The target is a protein-tyrosine-phosphatase-like N-terminal domain-containing protein from Demequina, possibly just one domain of it: MTLAPANGYDREAHPEHVERALVDAIDHLAEHFPEFERDEVARVVRHSYASLSRRAHVHQHLVTLAEHSAWQHLHDLRALEARAAKG

The starting binder is an antibody Fv: VH: QVQLVQSGAEVKKPGSSVKVSCKASGGDIEVLIIHWVRQAPGQGLEWMGGIALSKGVADYNQRFKGRVTITADESTSTAYMELSSLRSEDTAVYYCARFDPEESTDPGSGYWGQGTLVTVSS VL: DIVMTQTPLSLSVTPGQPASISCRSSQSVLRSDGNNSLHWYLQKPGQSPQLLIYFGSIRASGVPDRFSGSGSGTDFTLKISRVEAEDVGVYYCMQFLETPHTFGQGTKLEIK

The predicted pose of the binder on its target:
């Protein structure tokens, strides 16, 4: 168990730091899923973050987990839309 | 947190159709994908298809192509699964489910509906 | 279709002893970003399935730390370090990398 350095954890929990991490995740996924509008990607990412942030025992790396969940969600949506287009 | 509540059990005759509903509450409909999974008595789990609620776009397991229709009513946050030309082997519990992780204090709570038993018999 | 194969299909365990369940996929379920599209579920008698482990290794909310998931690609393992009576049920792995999404056959865990 690592002692929690005040500056490291305080900076990671700072709202501006979280927001920058979310924007970076949104940009990354928007590049990977170019068929979706950036606003749609952002909604999925922010929803995933909100859904996971209520877990007390999954505090560190929450934005990374949100990106993983959002990636899978967008992947599933891509497959649904591709199959609907073919009828 | 999201909860999935399904319509009640049904008894159907062979050759008829059944339509099961799944109401999602407590979530953002713009990002909800609902899957349908069935389980025959004493058997395993079989994915039937899924739908993005707000977009109304659906995909199906090819095993059910031509017999299953999955739709959504965005205004009520409800997904529907309709299975036609019912046979006795379609007797099963039909679940709606979400596969995305979500924060909850109850393990498994809100990811799967309670299940709807559909019994097909003469 | 990706075929998911679980072993064993049935497991009888003395309380307090460990248990291990294997899930093998016919194709890799590893995403291009290095994460696995694989969940583990427990279906207790008379209940809906419940999520235990998501993305192969992360415990779902409220799941005790005696449950752990490991593996990547085609080979995944669910471990229970000390089986308790409440762990009775059928365990399923599920891949959701591609459609049709598929489940393993299930592993029934019983108390000896």
């Amino acid at each position: 168990m690592t002692l929690a350095p005040a500056n490291g954890y305080d900076r990671e929990a700072h709202p501006e730091h979280v927001e920058r991490a979310l924007v970076d995740a949104i940009d990354h996924l928007a590049e990977h899923f170019p068929e979706f509008e950036r606003d749609e990607v952002a909604r999925v990412v922010r929803h995933s973050y909100a859904s996971l942030s209520r877990r007390a025992h999954v505090h560190q790396h929450l934005v990374t987990l949100a990106e993983h969940s959002a990636w899978q969600h967008l992947h599933d949506l891509r497959a649904l839309e591709a199959r609907a287009a073919k009828g | 947190q999201v909860q999935l509540v399904q319509s009640g059990a049904e008894v159907k005759k062979p050759g008829s159709s059944v339509k099961v509903s799944c109401k999602a509450s407590g979530g953002d409909i713009e990002v909800l994908i609902i899957h349908w999974v069935r389980q025959a008595p004493g058997q395993g789990l079989e994915w039937m298809g899924g739908i993005a609620l707000s977009k109304g776009v659906a995909d199906y397991n090819q095993r059910f192509k031509g017999r299953v229709t999955i739709t959504a009513d965005e205004s009520t946050s409800t997904a529907y699964m309709e299975l036609s030309s019912l046979r006795s082997e379609d007797t099963a519990v039909y679940y709606c489910a979400r596969f995305d992780p979500e924060e909850s204090t109850d393990p498994g709570s809100g990811y799967w509906g309670q299940g709807t038993l559909v019994t097909v018999s003469s | 279709d990706i075929v998911m194969t679980q072993t064993p299909l049935s497991l009888s365990v003395t309380p307090g002893q460990p248990a291990s369940i294997s899930c093998r996929s016919s194709q890799s379920v590893l995403r291009s970003d290095g994460n696995n599209s694989l969940h583990w579920y427990l279906q207790k008698p008379g209940q809906s399935p419940q999520l235990l482990i998501y993305f192969g290794s992360i415990r779902a909310s409220g799941v005790p730390d005696r449950f752990s998931g490991s593996g990547s690609g085609t080979d995944f393992t669910l471990k229970i370090s000390r089986v308790e009576a409440e762990d009775v049920g059928v365990y399923y792995c599920m891949q959701f990398l591609e459609t049709p999404h598929t489940f393993g056959q299930g592993t029934k865990l019983e108390i000896k």

The site is mostly helical. The heavy chain (HC) covers target R43, V44 and H47, the stretch from S51 to R54, and the surface around L80. The light chain (LC) lies mainly along target L65 to H75. Binder residues carry HC or LC, and numbering runs sequentially along each chain. All structures and binding outcomes here are computed, not measured.

## Trial 1

LC D33S replaces a CDR-L1 aspartate that rests against target W71. Predicted binding is much lower, and the start remains the reference, the best design so far. The model cannot place this variant reliably, so the cause is unclear.

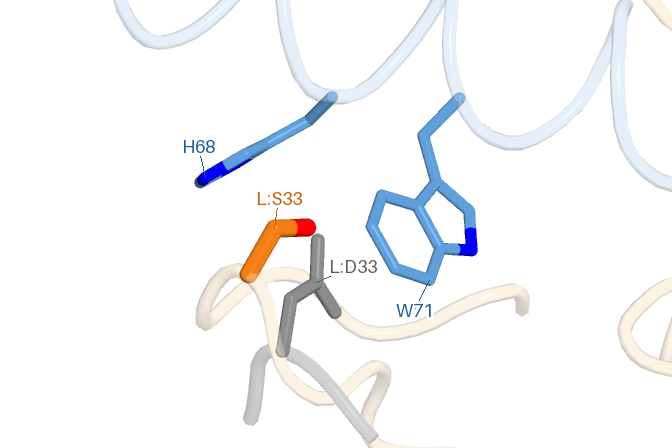
LC D33S near target H68 and W71, with the old side chain gray, the new one orange and target residues blue. The close-ups each come from a single predicted structure, whose polar contacts are dashed; the discussion ignores those that don't recur across predictions.

## Trial 2

HC A52Y/V57W comes with LC L97Y. In CDR-H2, HC A52 grazes target L77 and L80, and HC V57 lies against L80 and A84. The LC L97 backbone hydrogen-bonds to target H75.

Modeled affinity hardly moves, and the reference stays. HC Y52 hydrogen-bonds to target E40 and HC W57 reaches target F36 and E81, but HC K55 loses its salt bridges to E40 and E81, and LC Y97 only brushes target H75. Gains and losses may cancel.

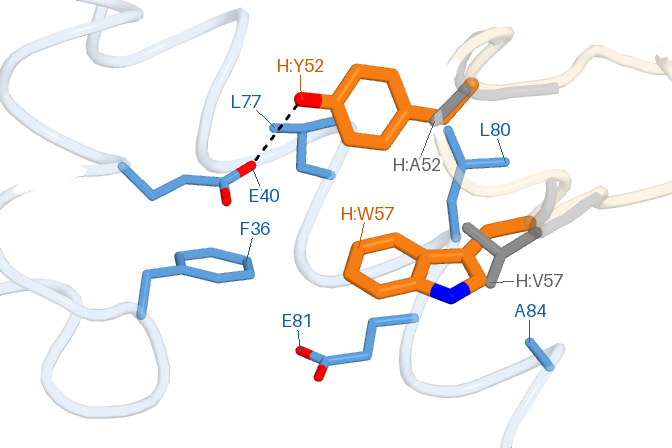
HC A52Y/V57W among target F36, E40, L77, L80, E81 and A84.

## Trial 3

LC S61R changes a CDR-L2 serine at the edge of target R55. The variant is predicted to underperform the reference by far and is dropped. No dependable binding mode emerges, though repulsion between the arginines is a plausible cause.

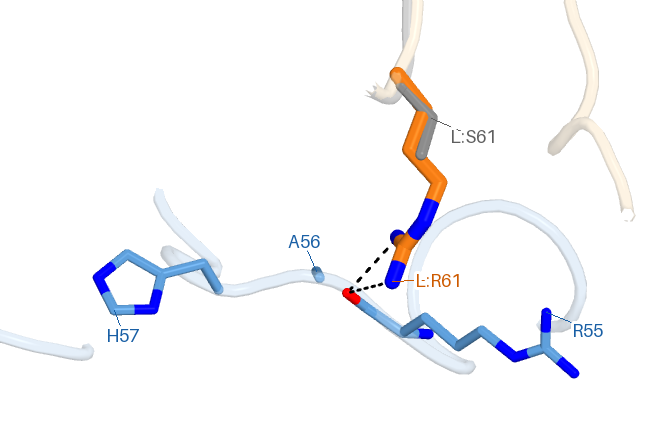
LC S61R beside target R55, A56 and H57.

## Trial 4

HC V31F alters a CDR-H1 valine that sits on target R43, V44 and H47, its backbone hydrogen-bonded to H73. The modeled complex is much more stable, and this becomes the reference.

Phenylalanine covers the same three residues without the hydrogen bond, and its flat, nonpolar ring probably fills the patch better. In CDR-H3, HC E102 also gains hydrogen bonds to target S48 and S69.

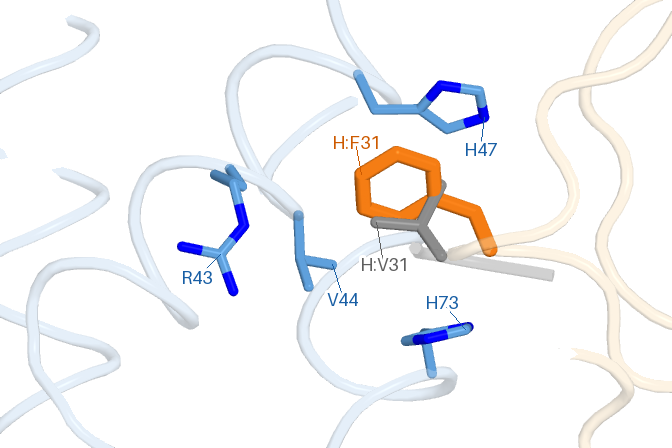
HC V31F with target R43, V44, H47 and H73.

## Trial 5

HC F31Y adds a hydroxyl to the ring lying on target R43, V44 and H47. Predicted affinity is greatly diminished, so phenylalanine stays. Tyrosine keeps the packing and even hydrogen-bonds to the target R43 backbone. These contacts do not explain the loss, but stripping water from the hydroxyl may cost more than the bond repays.

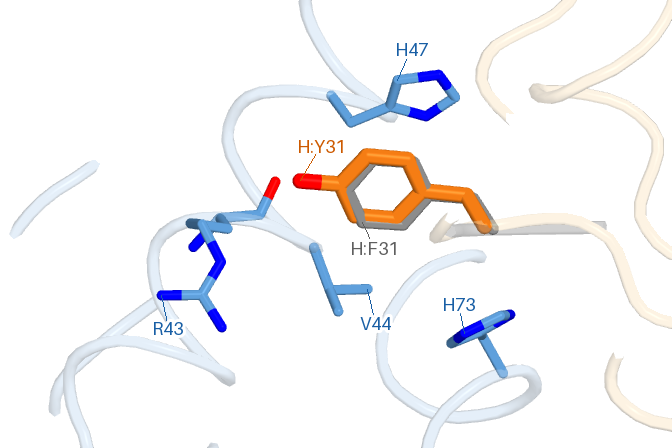
HC F31Y with target R43, V44, H47 and H73.

## Trial 6

HC F31Y/G50K joins LC Y54R. HC F31 covers the patch around target V44, while HC G50 and the framework residue LC Y54 skim target L80 and L65, respectively.

Computed binding is far lower, and the set is discarded. The complex cannot be modeled with confidence. Long, charged side chains near leucines may add to the tyrosine's cost, but their share is unknown.

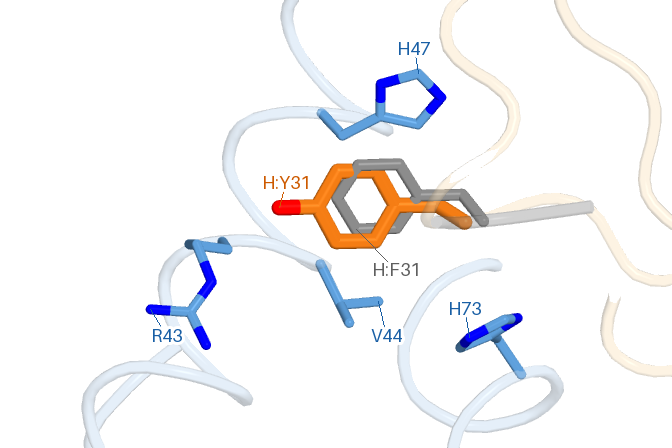
HC F31Y, one of this trial's mutations, near target R43, V44, H47 and H73.

## Trial 7

HC E103D shortens a CDR-H3 glutamate that touches target S51 and forms a salt bridge with R54. Predicted affinity stays about level, leaving the reference unchanged. Aspartate gives up the bridge and hydrogen-bonds to target S51, apparently an even trade.

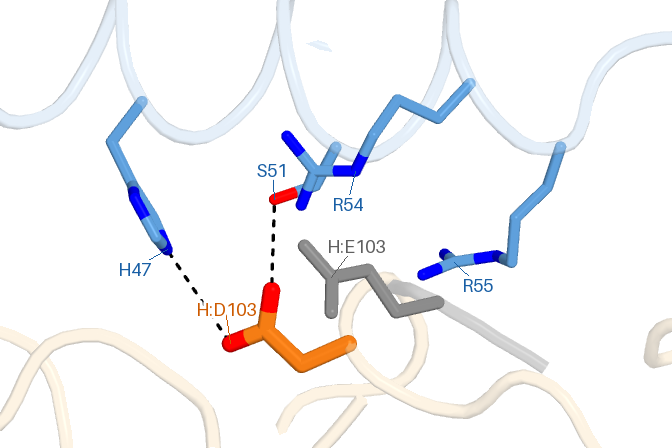
HC E103D near target H47, S51, R54 and R55.

## Trial 8

HC A52Y, now alone, enlarges the alanine in light contact with target L77 and L80. It falls far behind the reference in predicted binding and is dropped, with no reliable placement on the target. The ring may be hard to accommodate, although it is tolerated in the different sequence context of trial 2.

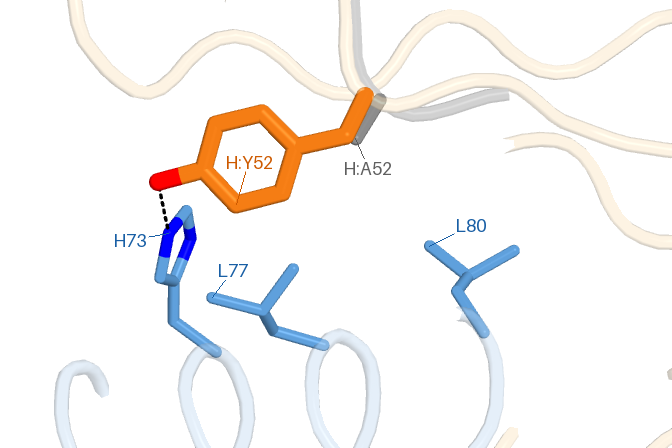
HC A52Y beside target H73, L77 and L80.

## Trial 9

HC D28E/E103R accompanies LC T99Y. HC D28 grazes target H47, HC E103 pairs with target R54, and LC T99 just reaches target R83.

The complex is predicted to be much less stable, and the reference holds. The binder shifts: HC E28 hydrogen-bonds to target H47 and LC Y99 meets target A79 and L80, but HC R103 makes little contact. Charge reversal near target R54 is a reasonable suspect, though it is not tested alone.

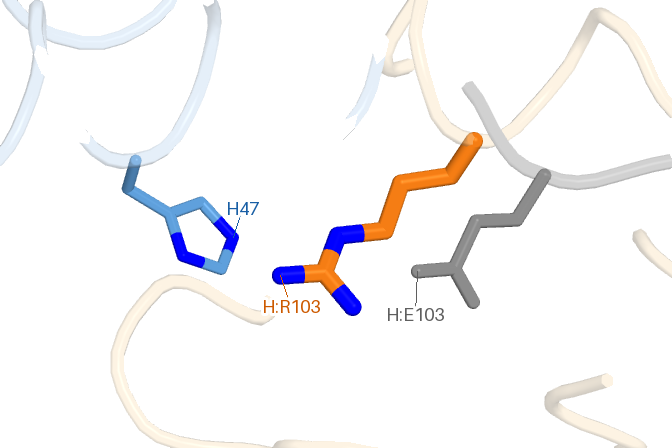
HC E103R and target H47, with the old binder overlaid on the new pose.

## Trial 10

HC T105D replaces a CDR-H3 threonine whose backbone hydrogen-bonds to target R55. Predicted affinity improves, and the mutation joins HC V31F in the reference.

The aspartate forms a salt bridge with target R55, while HC E102 exchanges its bonds to target S48 and S69 for a bridge to R54. Negative charge seems to suit this basic loop.

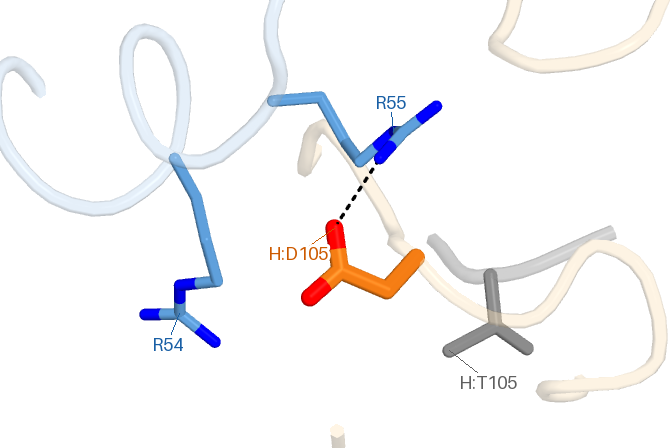
HC T105D with target R54 and R55, the old binder overlaid on the new pose.

## Trial 11

HC F31L puts a branched side chain in place of the ring on target R43, V44 and H47. Modeled binding is much lower, and the ring stays. Leucine reaches target V44 and H47, and its backbone bonds to H73, but both it and HC E30 lose their packing against target R43. Hydrophobicity alone appears insufficient without the ring's breadth.

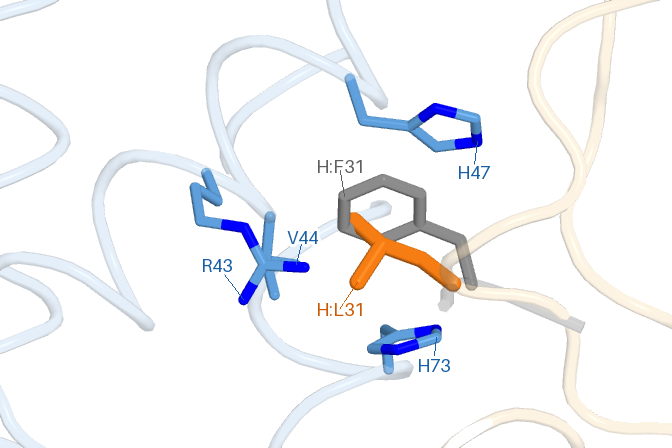
HC F31L with target R43, V44, H47 and H73.

## Trial 12

HC K55Y/S104Y is combined with LC R31S. HC K55 forms salt bridges with target E40 and E81, HC S104 brushes target R55, and LC R31 engages target H68, W71 and Q72.

Computed affinity moves sharply downward, and nothing is kept. In a shifted pose, HC Y55 hydrogen-bonds to target E40, HC Y104 finds no lasting partner, and LC S31 retains only target W71. The lost salt bridges may contribute, but the mutations' effects cannot be separated.

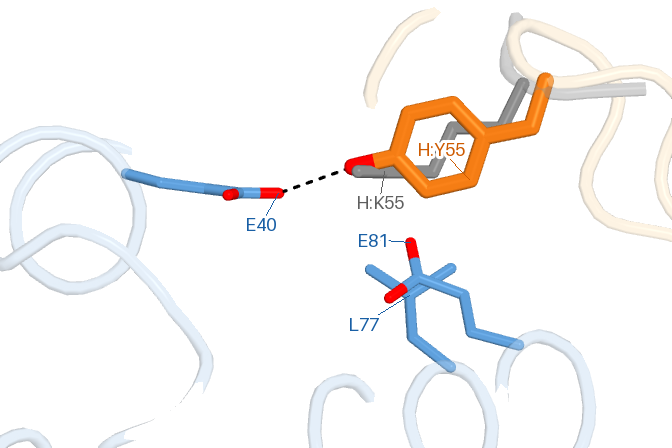
HC K55Y with target E40, L77 and E81.

## Trial 13

LC N35V changes a CDR-L1 asparagine that lies against target H68 and hydrogen-bonds to it. The variant roughly matches the reference in predicted binding and is not adopted. Valine keeps only the packing, suggesting that the hydrogen bond adds little.

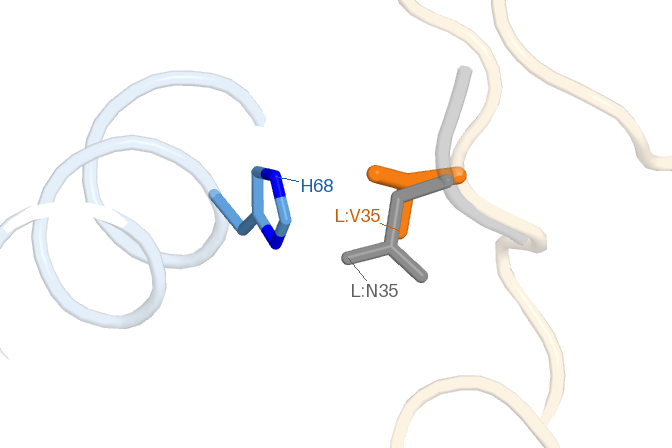
LC N35V beside target H68.

## Trial 14

LC L97Y alone replaces a CDR-L3 leucine that meets target H75 through packing and a backbone hydrogen bond. The modeled complex is less stable, so leucine remains. Tyrosine scarcely contacts target H75, and LC F55 loses target Q72, so the larger residue probably fits less closely.

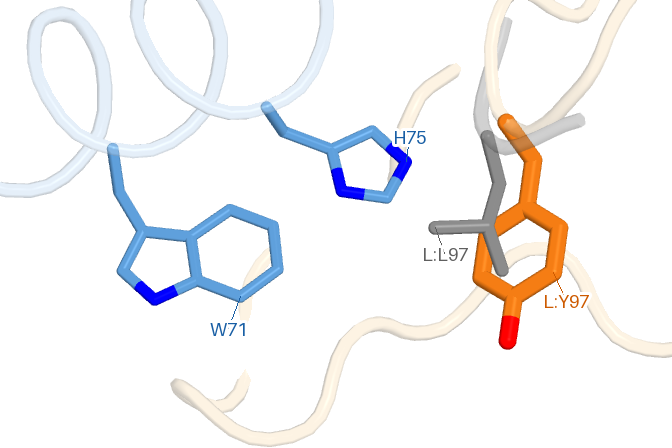
LC L97Y near target W71 and H75.

## Trial 15

LC R59Y alters a CDR-L2 arginine in marginal contact with target H57. Predicted affinity is essentially retained, and the reference stands. The tyrosine's backbone hydrogen-bonds to target R55, and HC E103 gains a salt bridge there. Why these additions bring no clear benefit is not evident.

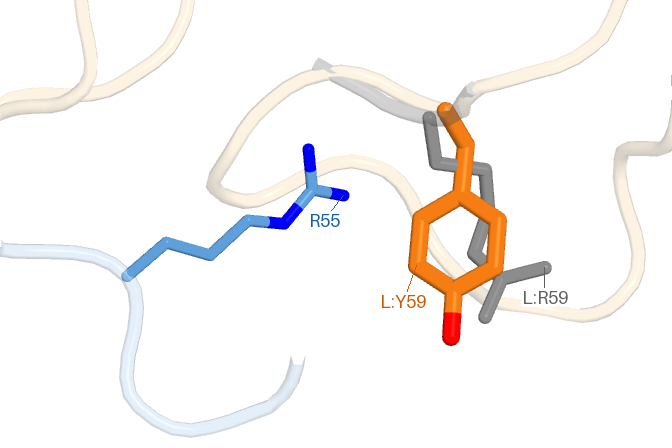
LC R59Y beside target R55.

## Trial 16

HC E103D returns with LC R31Q/F96R. HC E103 contacts target S51, L52 and H57, and LC R31 contacts target H68, W71 and Q72. In CDR-L3, LC F96 rests on target Q72 and bonds to it through the backbone.

Predicted binding is higher, and all three mutations enter the reference. LC R96 keeps its contacts and adds a salt bridge to target D76. LC Q31 retains target W71 and Q72, while HC D103 holds target S51 and L52 and bonds to the R55 backbone. The new bridge may help, especially with the acidic HC D100 close to target D76, but no single mutation can be credited.

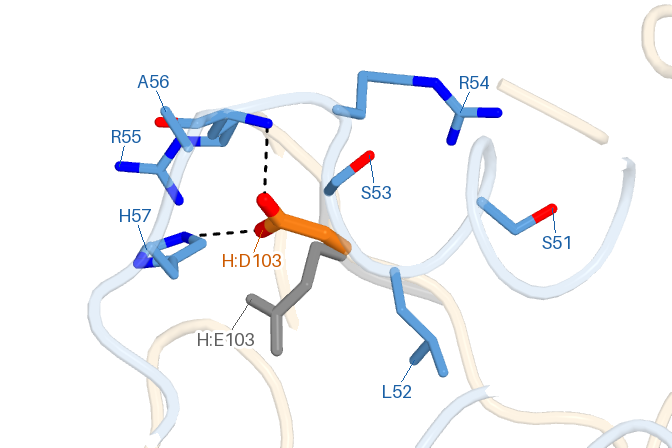
HC E103D along target S51 to H57.

## Trial 17

HC F31S puts a small polar residue where the ring covers target R43, V44 and H47. Expected affinity drops steeply, and the reference is kept. Serine makes a backbone hydrogen bond to target H73 but leaves the patch uncovered, which likely explains the loss.

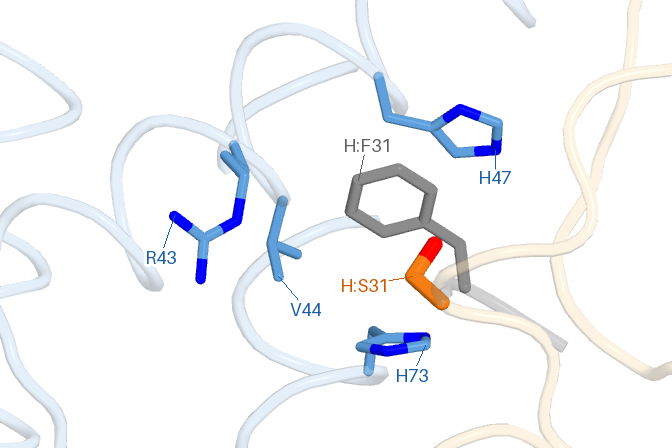
HC F31S with target R43, V44, H47 and H73.

## What the predictions favor

The best design carries HC V31F/E103D/T105D and LC R31Q/F96R, and is predicted to bind far better than the start, with a confidently modeled interface: VH: QVQLVQSGAEVKKPGSSVKVSCKASGGDIEFLIIHWVRQAPGQGLEWMGGIALSKGVADYNQRFKGRVTITADESTSTAYMELSSLRSEDTAVYYCARFDPEDSDDPGSGYWGQGTLVTVSS VL: DIVMTQTPLSLSVTPGQPASISCRSSQSVLQSDGNNSLHWYLQKPGQSPQLLIYFGSIRASGVPDRFSGSGSGTDFTLKISRVEAEDVGVYYCMQRLETPHTFGQGTKLEIK

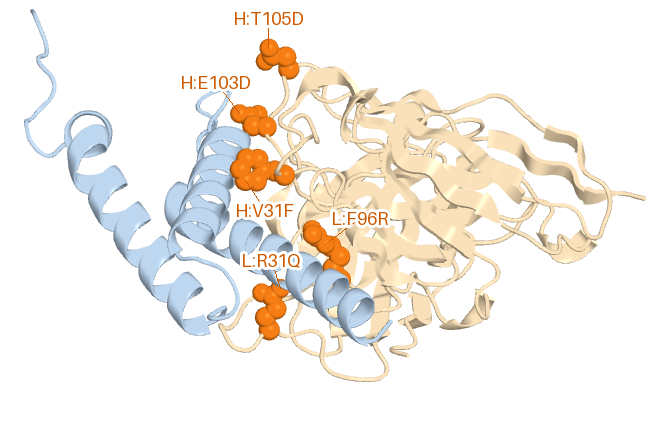
The final complex, with the target pale blue, the binder pale orange and side chains that differ from the start as orange spheres.

The clearest preference is for phenylalanine at HC 31, over target R43, V44 and H47; valine, leucine, serine and tyrosine all fare far worse. The predictions also favor an acidic CDR-H3 beside target R54 and R55, particularly HC D105. LC R96 opposite target D76 is favored as part of a set with LC Q31 and HC D103.

The best model also pairs HC K55 with target E40 and E81, and HC D59 with target R83. Nonpolar HC I33 and V57 cover target L80, and LC Y54, F55 and I58 cover target L65, though none of these positions is tested alone.

The predictions argue against arginine at LC 61, serine at LC 33, and a lone change to tyrosine at HC 52 or LC 97. Overall, they favor close nonpolar fit and complementary charge more consistently than extra hydrogen bonds.